Biochemist: How does a small helical protein grip a surface where charged side chains, content to stay in water, lie among nonpolar ones? Our target is methylated-DNA-[protein]-cysteine S-methyltransferase, a DNA repair protein from Actinomycetota.

The target sequence is: MINATVLDTPIGPLALLEHDGALVGGGFTADPRELHVRLHPALRAHDLTEVDDLGDITKAHIAYFDGDLTALDTIAVHQPGTPRRERLLAALRQVRPGETVTYAELAARAGLERTAARAAGQACAQNLVAPVVPCHRVLPAAGGTGLKRYGGYYYGAERKQWLLAHESGH

The starting 65-residue minibinder is: MSEYRRYLRAVRDFRRRYMDPRGPRMTREELERALAALGLTEEERAAIREVWRFQEEDREARARR

Modelled complex:
């Protein structure tokens, strides 16, 4: 059983998917089915049930968007994948609000060679638990101008910019 | 003093009633008519417009695939 809710945020609706007390999906969409189909097969096998809220998970997200930037830290997350991807996502979760790292730095923090920046980028692009697993905090090493300095984000550069500004108090 | 909590209910109620992600798309003109017909504050209308804009951009991104 996967329970889903949609929380409205300043940057659009956020779908949240829970299984056995852990957050297994988080993504900016009004339709939780868009996340469910992307889950690891073991999780996707569970039926999706829409509910009005996810209790403490929902409360933590409300607090985060309200300015309590560490509110998401206590949420249990379950995002199965290869050992390499799991190491990258675990390292990613240690990047604090108001901090950023490059893809190469993320790879190094995960115990990989800095040449594994491409693998770090793939892990960020495939991250299914935004924003609790904070792929928005990872930037390309070469600075671009304007929005390009932020690099890509699955949910769009505007949302990435908003999240970074929110976390730095701007 | 986040403005976010002040608008949550109004945005949720509007989205649930008018902005079904699998239903007919709401045009900008339809959005403005619906907003004008409701007793909402200017701040509530602005918040709803932002959610509408993001949802429309998400639909456009999905359609390009």
């Amino acid at each position: 059983m996967i329970n889903a809710t949609v929380l409205d945020t300043p940057i659009g609706p956020l779908a949240l998917l829970e299984h056995d007390g852990a957050l297994v999906g988080g993504g900016f969409t009004a339709d939780p089915r868009e996340l469910h189909v992307r889950l690891h097969p073991a999780l996707r096998a569970h039926d999706l049930t829409e509910v009005d809220d996810l209790g403490d998970i929902t409360k933590a997200h409300i607090a985060y968007f309200d300015g309590d930037l560490t509110a998401l830290d206590t949420i249990a997350v379950h995002q199965p994948g290869t050992p390499r991807r799991e190491r990258l996502l675990a390292a990613l979760r240690q990047v604090r609000p108001g901090e950023t790292v490059t893809y190469a730095e993320l790879a190094a923090r995960a115990g990989l060679e800095r040449t594994a920046a491409r693998a770090a980028g793939q892990a960020c692009a495939q991250n299914l638990v935004a924003p609790v697993v904070p792929c928005h905090r990872v930037l390309p090493a070469a600075g671009g101008t304007g929005l390009k300095r932020y690099g890509g984000y699955y949910y769009g550069a505007e949302r990435k910019q908003w999240l970074l500004a929110h976390e730095s108090g701007h | 003093m986040s403005e976010y909590r002040r608008y949550l209910r109004a945005v949720r109620d509007f989205r649930r009633r008018y902005m079904d992600p699998r239903g007919p798309r709401m045009t900008r003109e339809e959005l403005e008519r619906a907003l004008a017909a409701l007793g909402l504050t200017e701040e509530e209308r602005a918040a709803i417009r932002e959610v509408w804009r993001f949802q429309e951009e998400d639909r456009e991104a999905r359609a390009r695939r």

Structural biologist: It has to make up for the water it displaces with a close fit and suitable polar partners. All the structures here are models, and their binding outcomes are computed rather than measured. We compare each new design with the working design, the best one so far.

Biochemist: Take Y4→M in the binder's first helix. The tyrosine hydrogen-bonds to the backbone of target D8 and rests against T9, P10, I62, F65 and D66. What happens?

Structural biologist: The design ranks far lower, and no reliable bound arrangement emerges. Methionine has neither the ring nor the hydroxyl, so it probably cannot reproduce that combination of packing and hydrogen bonding.

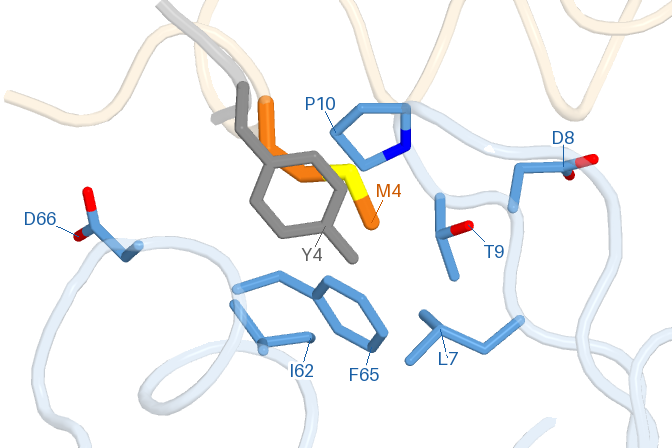
Y4→M near target D8, P10, I62 and F65, with the old side chain gray, the new one orange and target residues blue. Here and below, any dashes link polar atoms that lie close in one sampled model; the discussion ignores those that don't recur across predictions.

Biochemist: What about L8→F with R22→Q? Binder L8, in the first helix, touches target I62. Binder R22, in a loop, forms a salt bridge with target D31 but lies against the positive R33.

Structural biologist: Predicted binding is much weaker. F8 still meets target I62, and Q22 hydrogen-bonds to D31 and touches R33, while binder Y4 loses target T9. Either the added bulk or the missing salt bridge could be responsible.

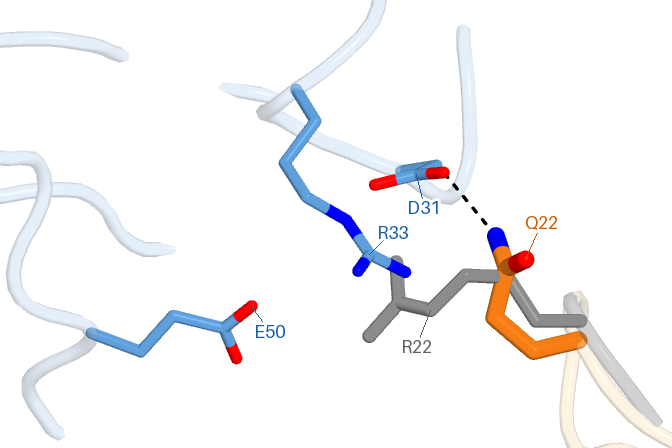
R22→Q with target D31, R33 and E50.

Biochemist: R62→A shortens a third-helix arginine that forms a salt bridge with target E34. How does that fare?

Structural biologist: It ranks higher and becomes the working design. A62 only grazes target E34, and binder R65 takes over the salt bridge. Perhaps that arginine can serve the same acid with less strain.

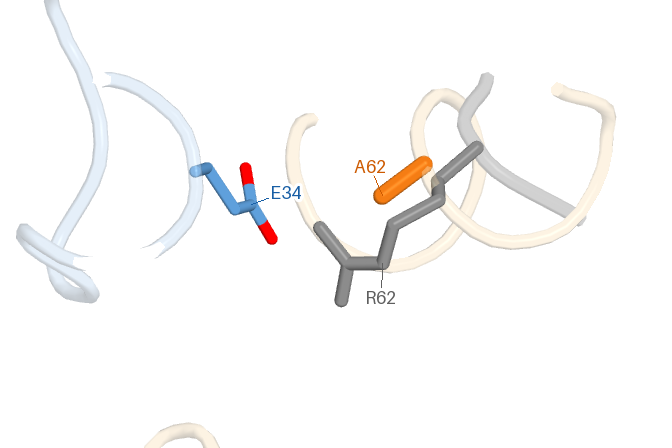
R62→A beside target E34.

Biochemist: And R22→N with D58→N? Binder R22 pairs with target D31, and binder D58, in the third helix, with target R159.

Structural biologist: Together they are predicted to impair binding severely, and the binder cannot be placed with confidence. Neutralizing both salt bridges is a plausible cause, though their shares cannot be separated.

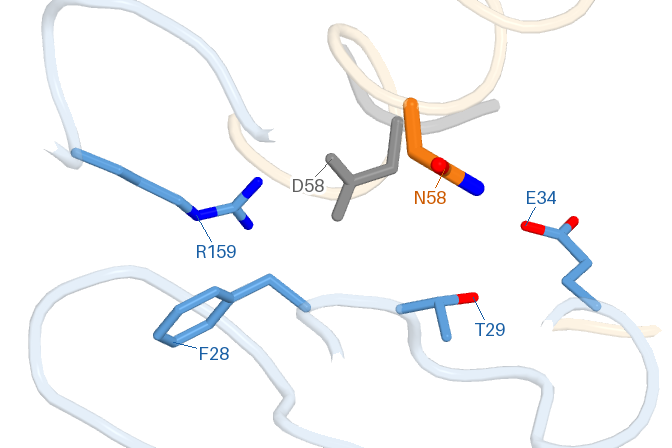
D58→N laid onto the earlier design's pose, near target F28, T29, E34 and R159.

Biochemist: Y4→L puts a branched hydrocarbon where the tyrosine reaches from target D8 across to F65 and D66. What is the result?

Structural biologist: It ranks far lower. Leucine keeps only target T9 and P10, and binder R65 loses its bridge to target E34. Hydrophobicity alone seems a poor substitute for tyrosine's reach and hydrogen bond.

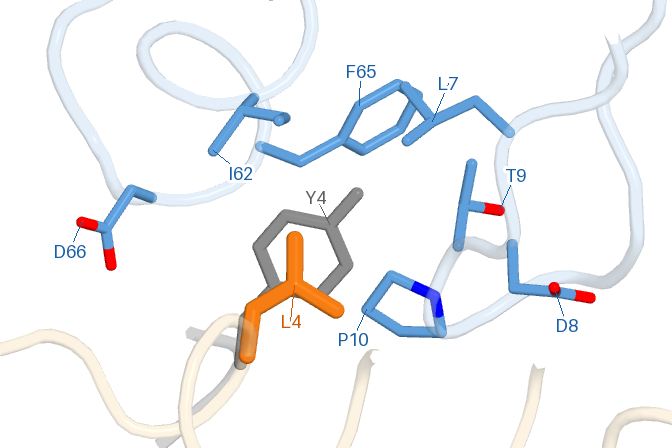
Y4→L among target D8, T9, P10, I62 and F65.

Biochemist: Next door, binder R5 leans on target I62 and pairs with D66. What does R5→A do?

Structural biologist: It is predicted to bind more weakly. Alanine makes no lasting target contact. Binder S2 now touches target D66, but apparently does not make up for the charge pair and packing.

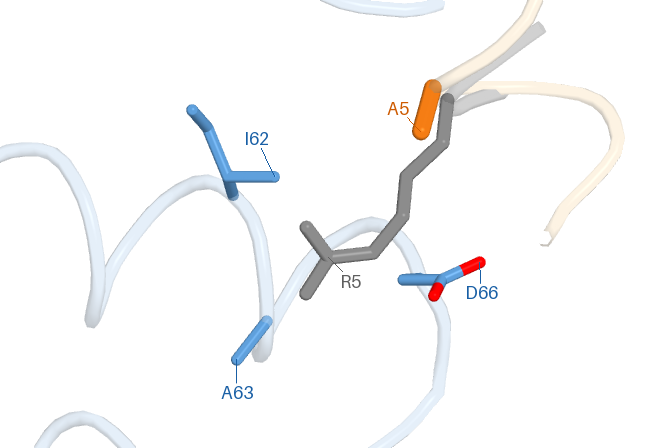
R5→A near target I62, A63 and D66.

Biochemist: V51→T swaps a methyl for a hydroxyl in the third helix, where the valine contacts target P13. Which way does it go?

Structural biologist: The edit is predicted to improve binding and is carried forward. T51 only brushes target D8 and P13, and binder R65 loses its bridge to target E34. A polar group may suit the edge of the interface, but these contacts do not explain the gain.

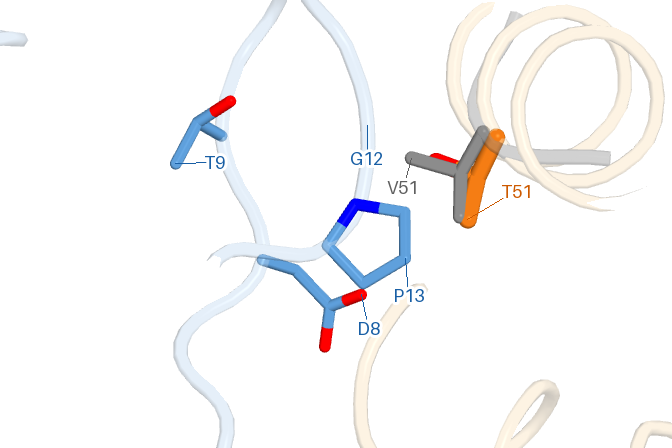
V51→T with target D8, T9, G12 and P13.

Biochemist: R28→E reverses a charge in the second helix, at a position with no persistent target contact. Does it matter?

Structural biologist: The design ranks far lower. E28 also stays clear of the target, while binder Y4 loses contact with target D66. Added negative charge might be unfavorable near an acid-rich site, but no direct contact accounts for the drop.

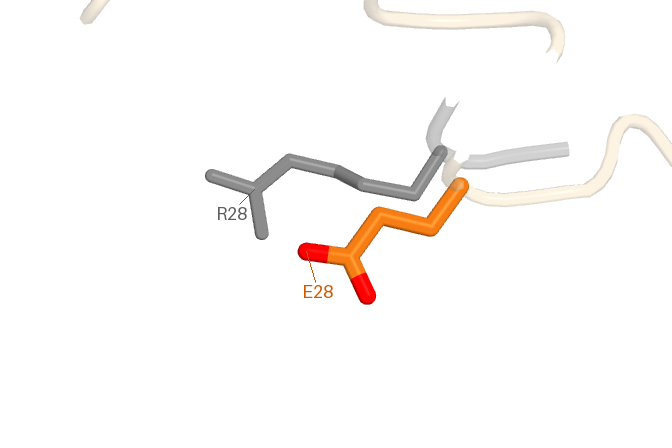
R28→E, with no target residue near enough to draw.

Biochemist: Suppose Y4→L comes with E44→Q. That changes the tyrosine bonded to target D8 and a third-helix glutamate with no regular target partner.

Structural biologist: That design is predicted to bind much more weakly, with no dependable pose. This fits the earlier leucine result, although the part played by E44→Q is unknown.

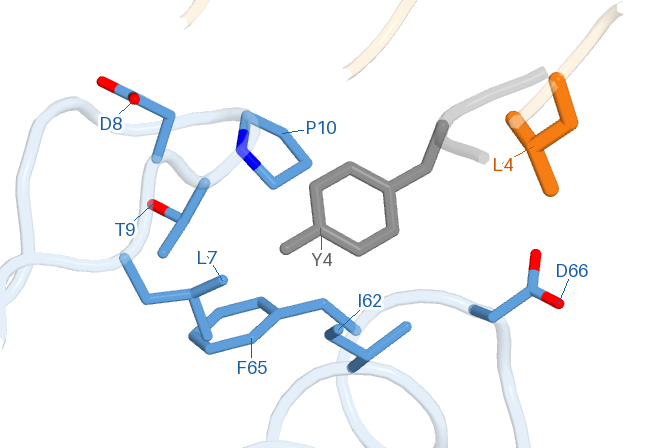
Y4→L laid onto the earlier design's pose, beside target D8, P10 and F65.

Biochemist: What if Y4→L is paired with F54→L? Besides the ring beside target P10, this replaces a third-helix ring lying against target I11, G12, E158 and R159.

Structural biologist: It ranks far lower, and the models give no convincing complex. Both helices probably lose packing, but Y4→L already fares badly alone, so I cannot assign an effect to F54→L.

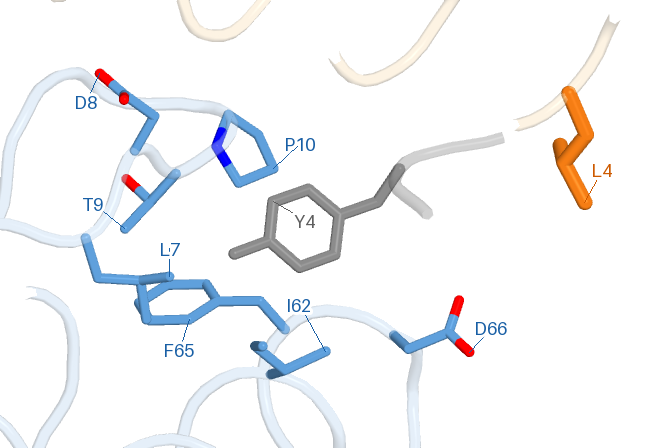
Y4→L overlaid on the earlier design's pose, with target T9, P10, I62 and D66.

Biochemist: Then consider F54→R alone, where the ring's target neighbors include both E158 and R159.

Structural biologist: It is predicted to impair binding greatly, leaving the binder's placement uncertain. Arginine could in principle pair with target E158, but it likely covers I11 and G12 poorly and may repel R159.

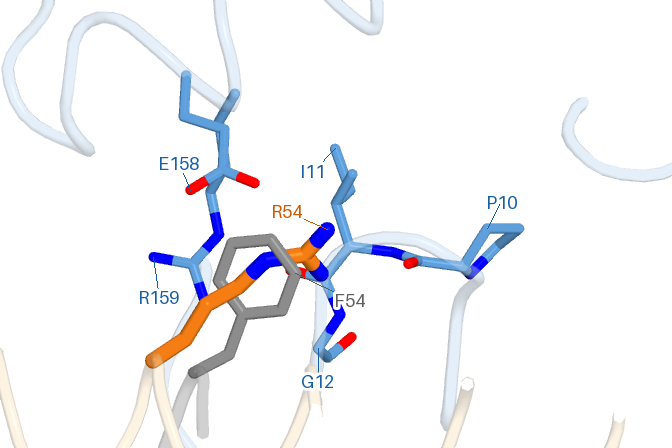
F54→R laid onto the earlier design's pose, near target I11, G12, E158 and R159.

Biochemist: How about R28→E with E50→T? Binder R28 has no stable target contact, and binder E50, in the third helix, sits near the similarly charged target E158.

Structural biologist: This ranks higher, and both edits enter the working design. E28 still has no target partner, and T50 lightly touches target P10. Binder R12 gains a backbone hydrogen bond with target D8, while binder R5 loses target I62. Since R28→E alone ranks far lower on the same background, the rescue points to E50→T. It probably relieves repulsion from target E158, and it also offsets some of the added negative charge.

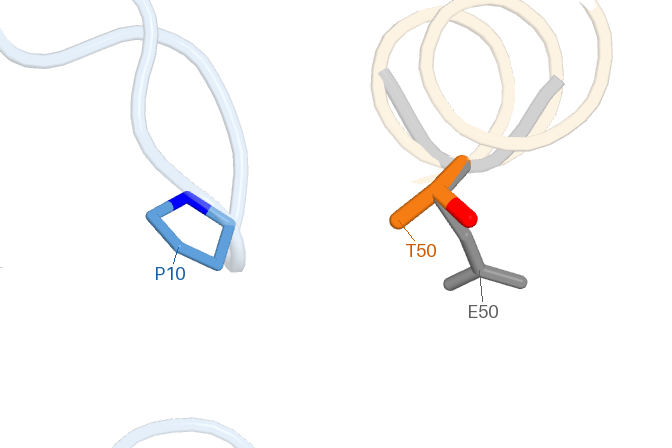
Binder E50→T beside target P10.

Biochemist: Binder L8 now rests against target D8 and I62. What comes of L8→Q?

Structural biologist: Predicted binding is weaker. Q8 hydrogen-bonds to the backbone of target D8, but neither it nor binder Y4 touches target I62. Binder R12 and R15 also lose their backbone hydrogen bonds with target D8 and V6. Binder S2 gains a backbone bond with target D66 and R5 regains target I62, yet the nonpolar packing seems to be worth more.

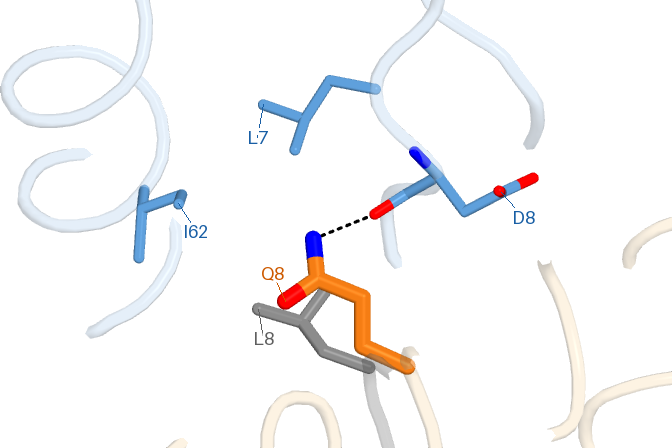
L8→Q with target L7, D8 and I62.

Biochemist: And R15→K with R22→D? Binder R15, in the first helix, bonds to the backbone of target V6, touches P13 and pairs with D8. Binder R22 now bridges target D31 and target E50.

Structural biologist: The pair ranks far lower, with no trustworthy pose. Lysine keeps the charge but lacks arginine's spread of hydrogen-bond donors, and aspartate would face acidic target residues. Either edit could cause the loss.

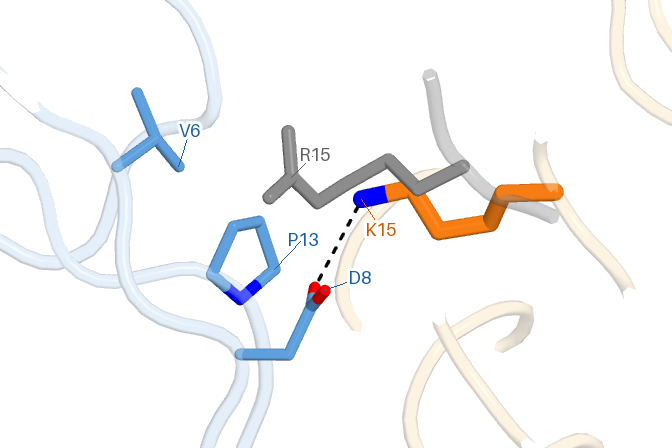
R15→K near target V6, D8 and P13.

Biochemist: Now combine Y4→L with Q55→V. The tyrosine still bonds to target D8 and packs around I62, while binder Q55, in the third helix, touches target A30.

Structural biologist: The design is predicted to bind more weakly. L4 contacts target P10, F65 and D66 without the hydrogen bond, and V55 meets target P13. Binder L8 shifts from target I62 to T9, and binder R12 loses its bond with target D8. Repacking may soften the loss of tyrosine, but the background has changed too, so Q55→V cannot take the credit.

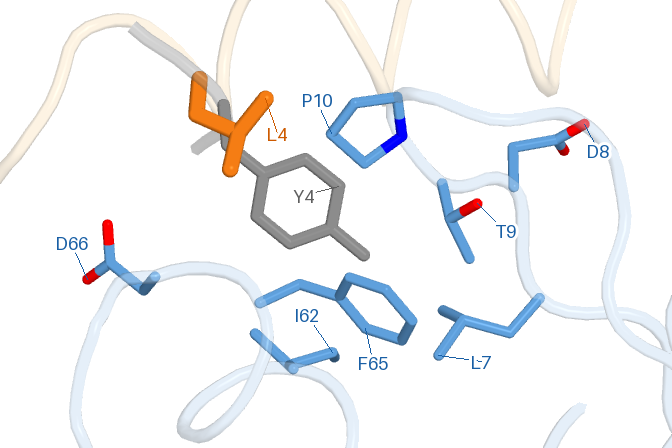
Y4→L with target D8, P10, F65 and D66.

Biochemist: D58→W places a large aromatic group where the aspartate pairs with target R159. What follows?

Structural biologist: It ranks far lower, and the binder adopts a different pose. W58 hydrogen-bonds to the backbone of target D8 and lies against D8, T9 and P10. Binder Y4 uses that stretch in the working design, so the new contacts probably come at the expense of the original arrangement.

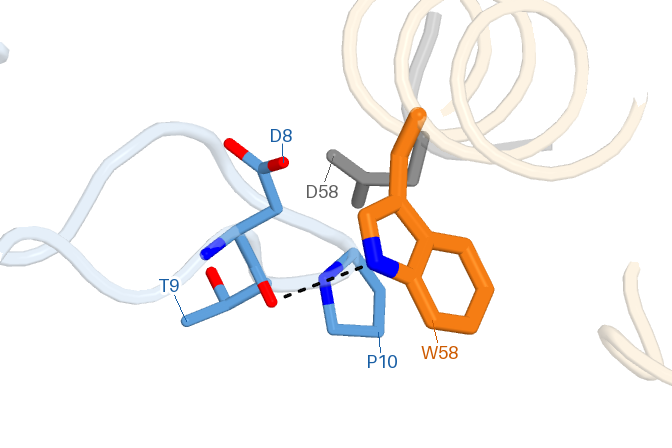
D58→W near target D8, T9 and P10, with the old binder laid onto the new pose.

Biochemist: What about F54→W, enlarging the ring that covers target I11, G12, E158 and R159?

Structural biologist: The edit is predicted to impair binding. Tryptophan keeps the same neighbors, while binder R5 regains target I62 and binder R12 loses its bond with target D8. The larger ring may nudge the binder out of register, though it costs less than arginine does here.

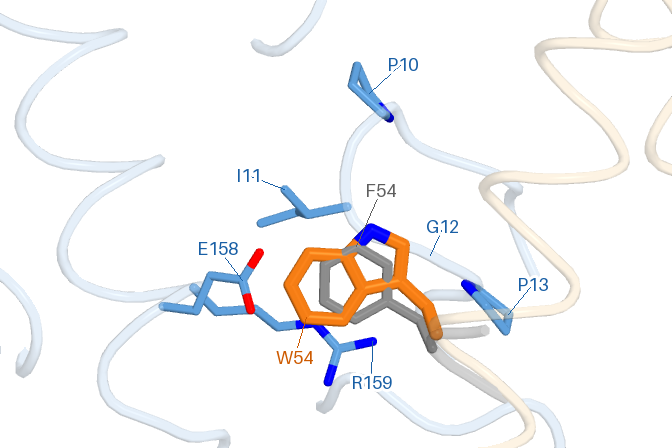
F54→W among target I11, G12, E158 and R159.

Biochemist: And R12→D with A62→K? Binder R12, in the first helix, has that backbone hydrogen bond with target D8, and binder A62 scarcely reaches target E34.

Structural biologist: Predicted binding is far weaker, and no clear pose emerges. Aspartate near target D8 would plausibly be repelled, but the lysine's contribution cannot be separated out.

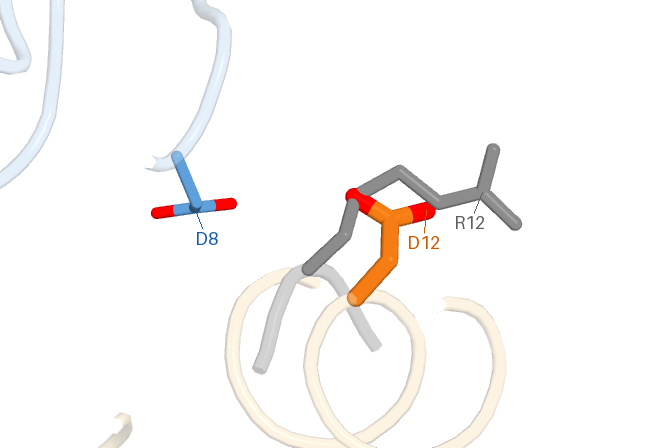
R12→D laid onto the earlier design's pose, beside target D8.

Biochemist: Which design is best overall?

Structural biologist: The one carrying R28→E, E50→T, V51→T and R62→A. It ranks far higher than the start, and its interface is confidently predicted, with binder R65 again paired with target E34.

Its sequence is: MSEYRRYLRAVRDFRRRYMDPRGPRMTEEELERALAALGLTEEERAAIRTTWRFQEEDREAAARR

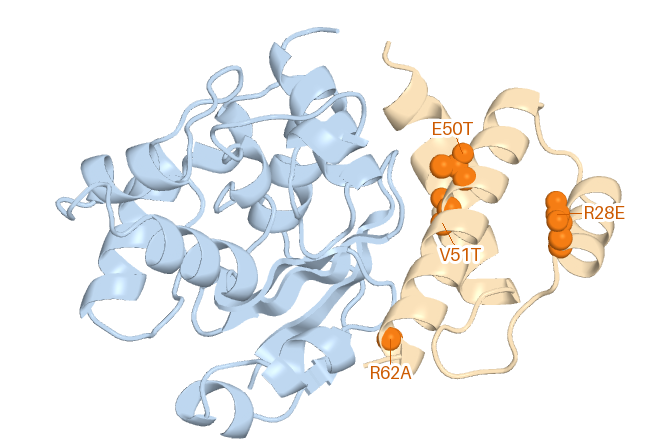
The final complex, with the target pale blue, the binder pale orange and side chains that differ from the start as orange spheres.

Biochemist: So what does this target want from a binder?

Structural biologist: The predictions favor aromatic anchors on the first and third helices. Binder position 4 prefers tyrosine, which bonds to the backbone of target D8 while reaching I62 and F65. Position 54 prefers phenylalanine over target I11 and G12, and leucine suits position 8, against target I62.

Around these, they favor complementary charges: binder R5 with target D66, R15 with target D8, R22 with target D31 and E50, and D58 with target R159. The evidence for R15 and R22 comes only from combined edits. At the margins, small neutral residues suit binder positions 50, 51 and 62, so not every salt bridge needs keeping.

They disfavor replacing or enlarging the anchor rings, trading nonpolar packing for a hydrogen bond, and placing acids near target E158, and probably near D8 or D31 as well.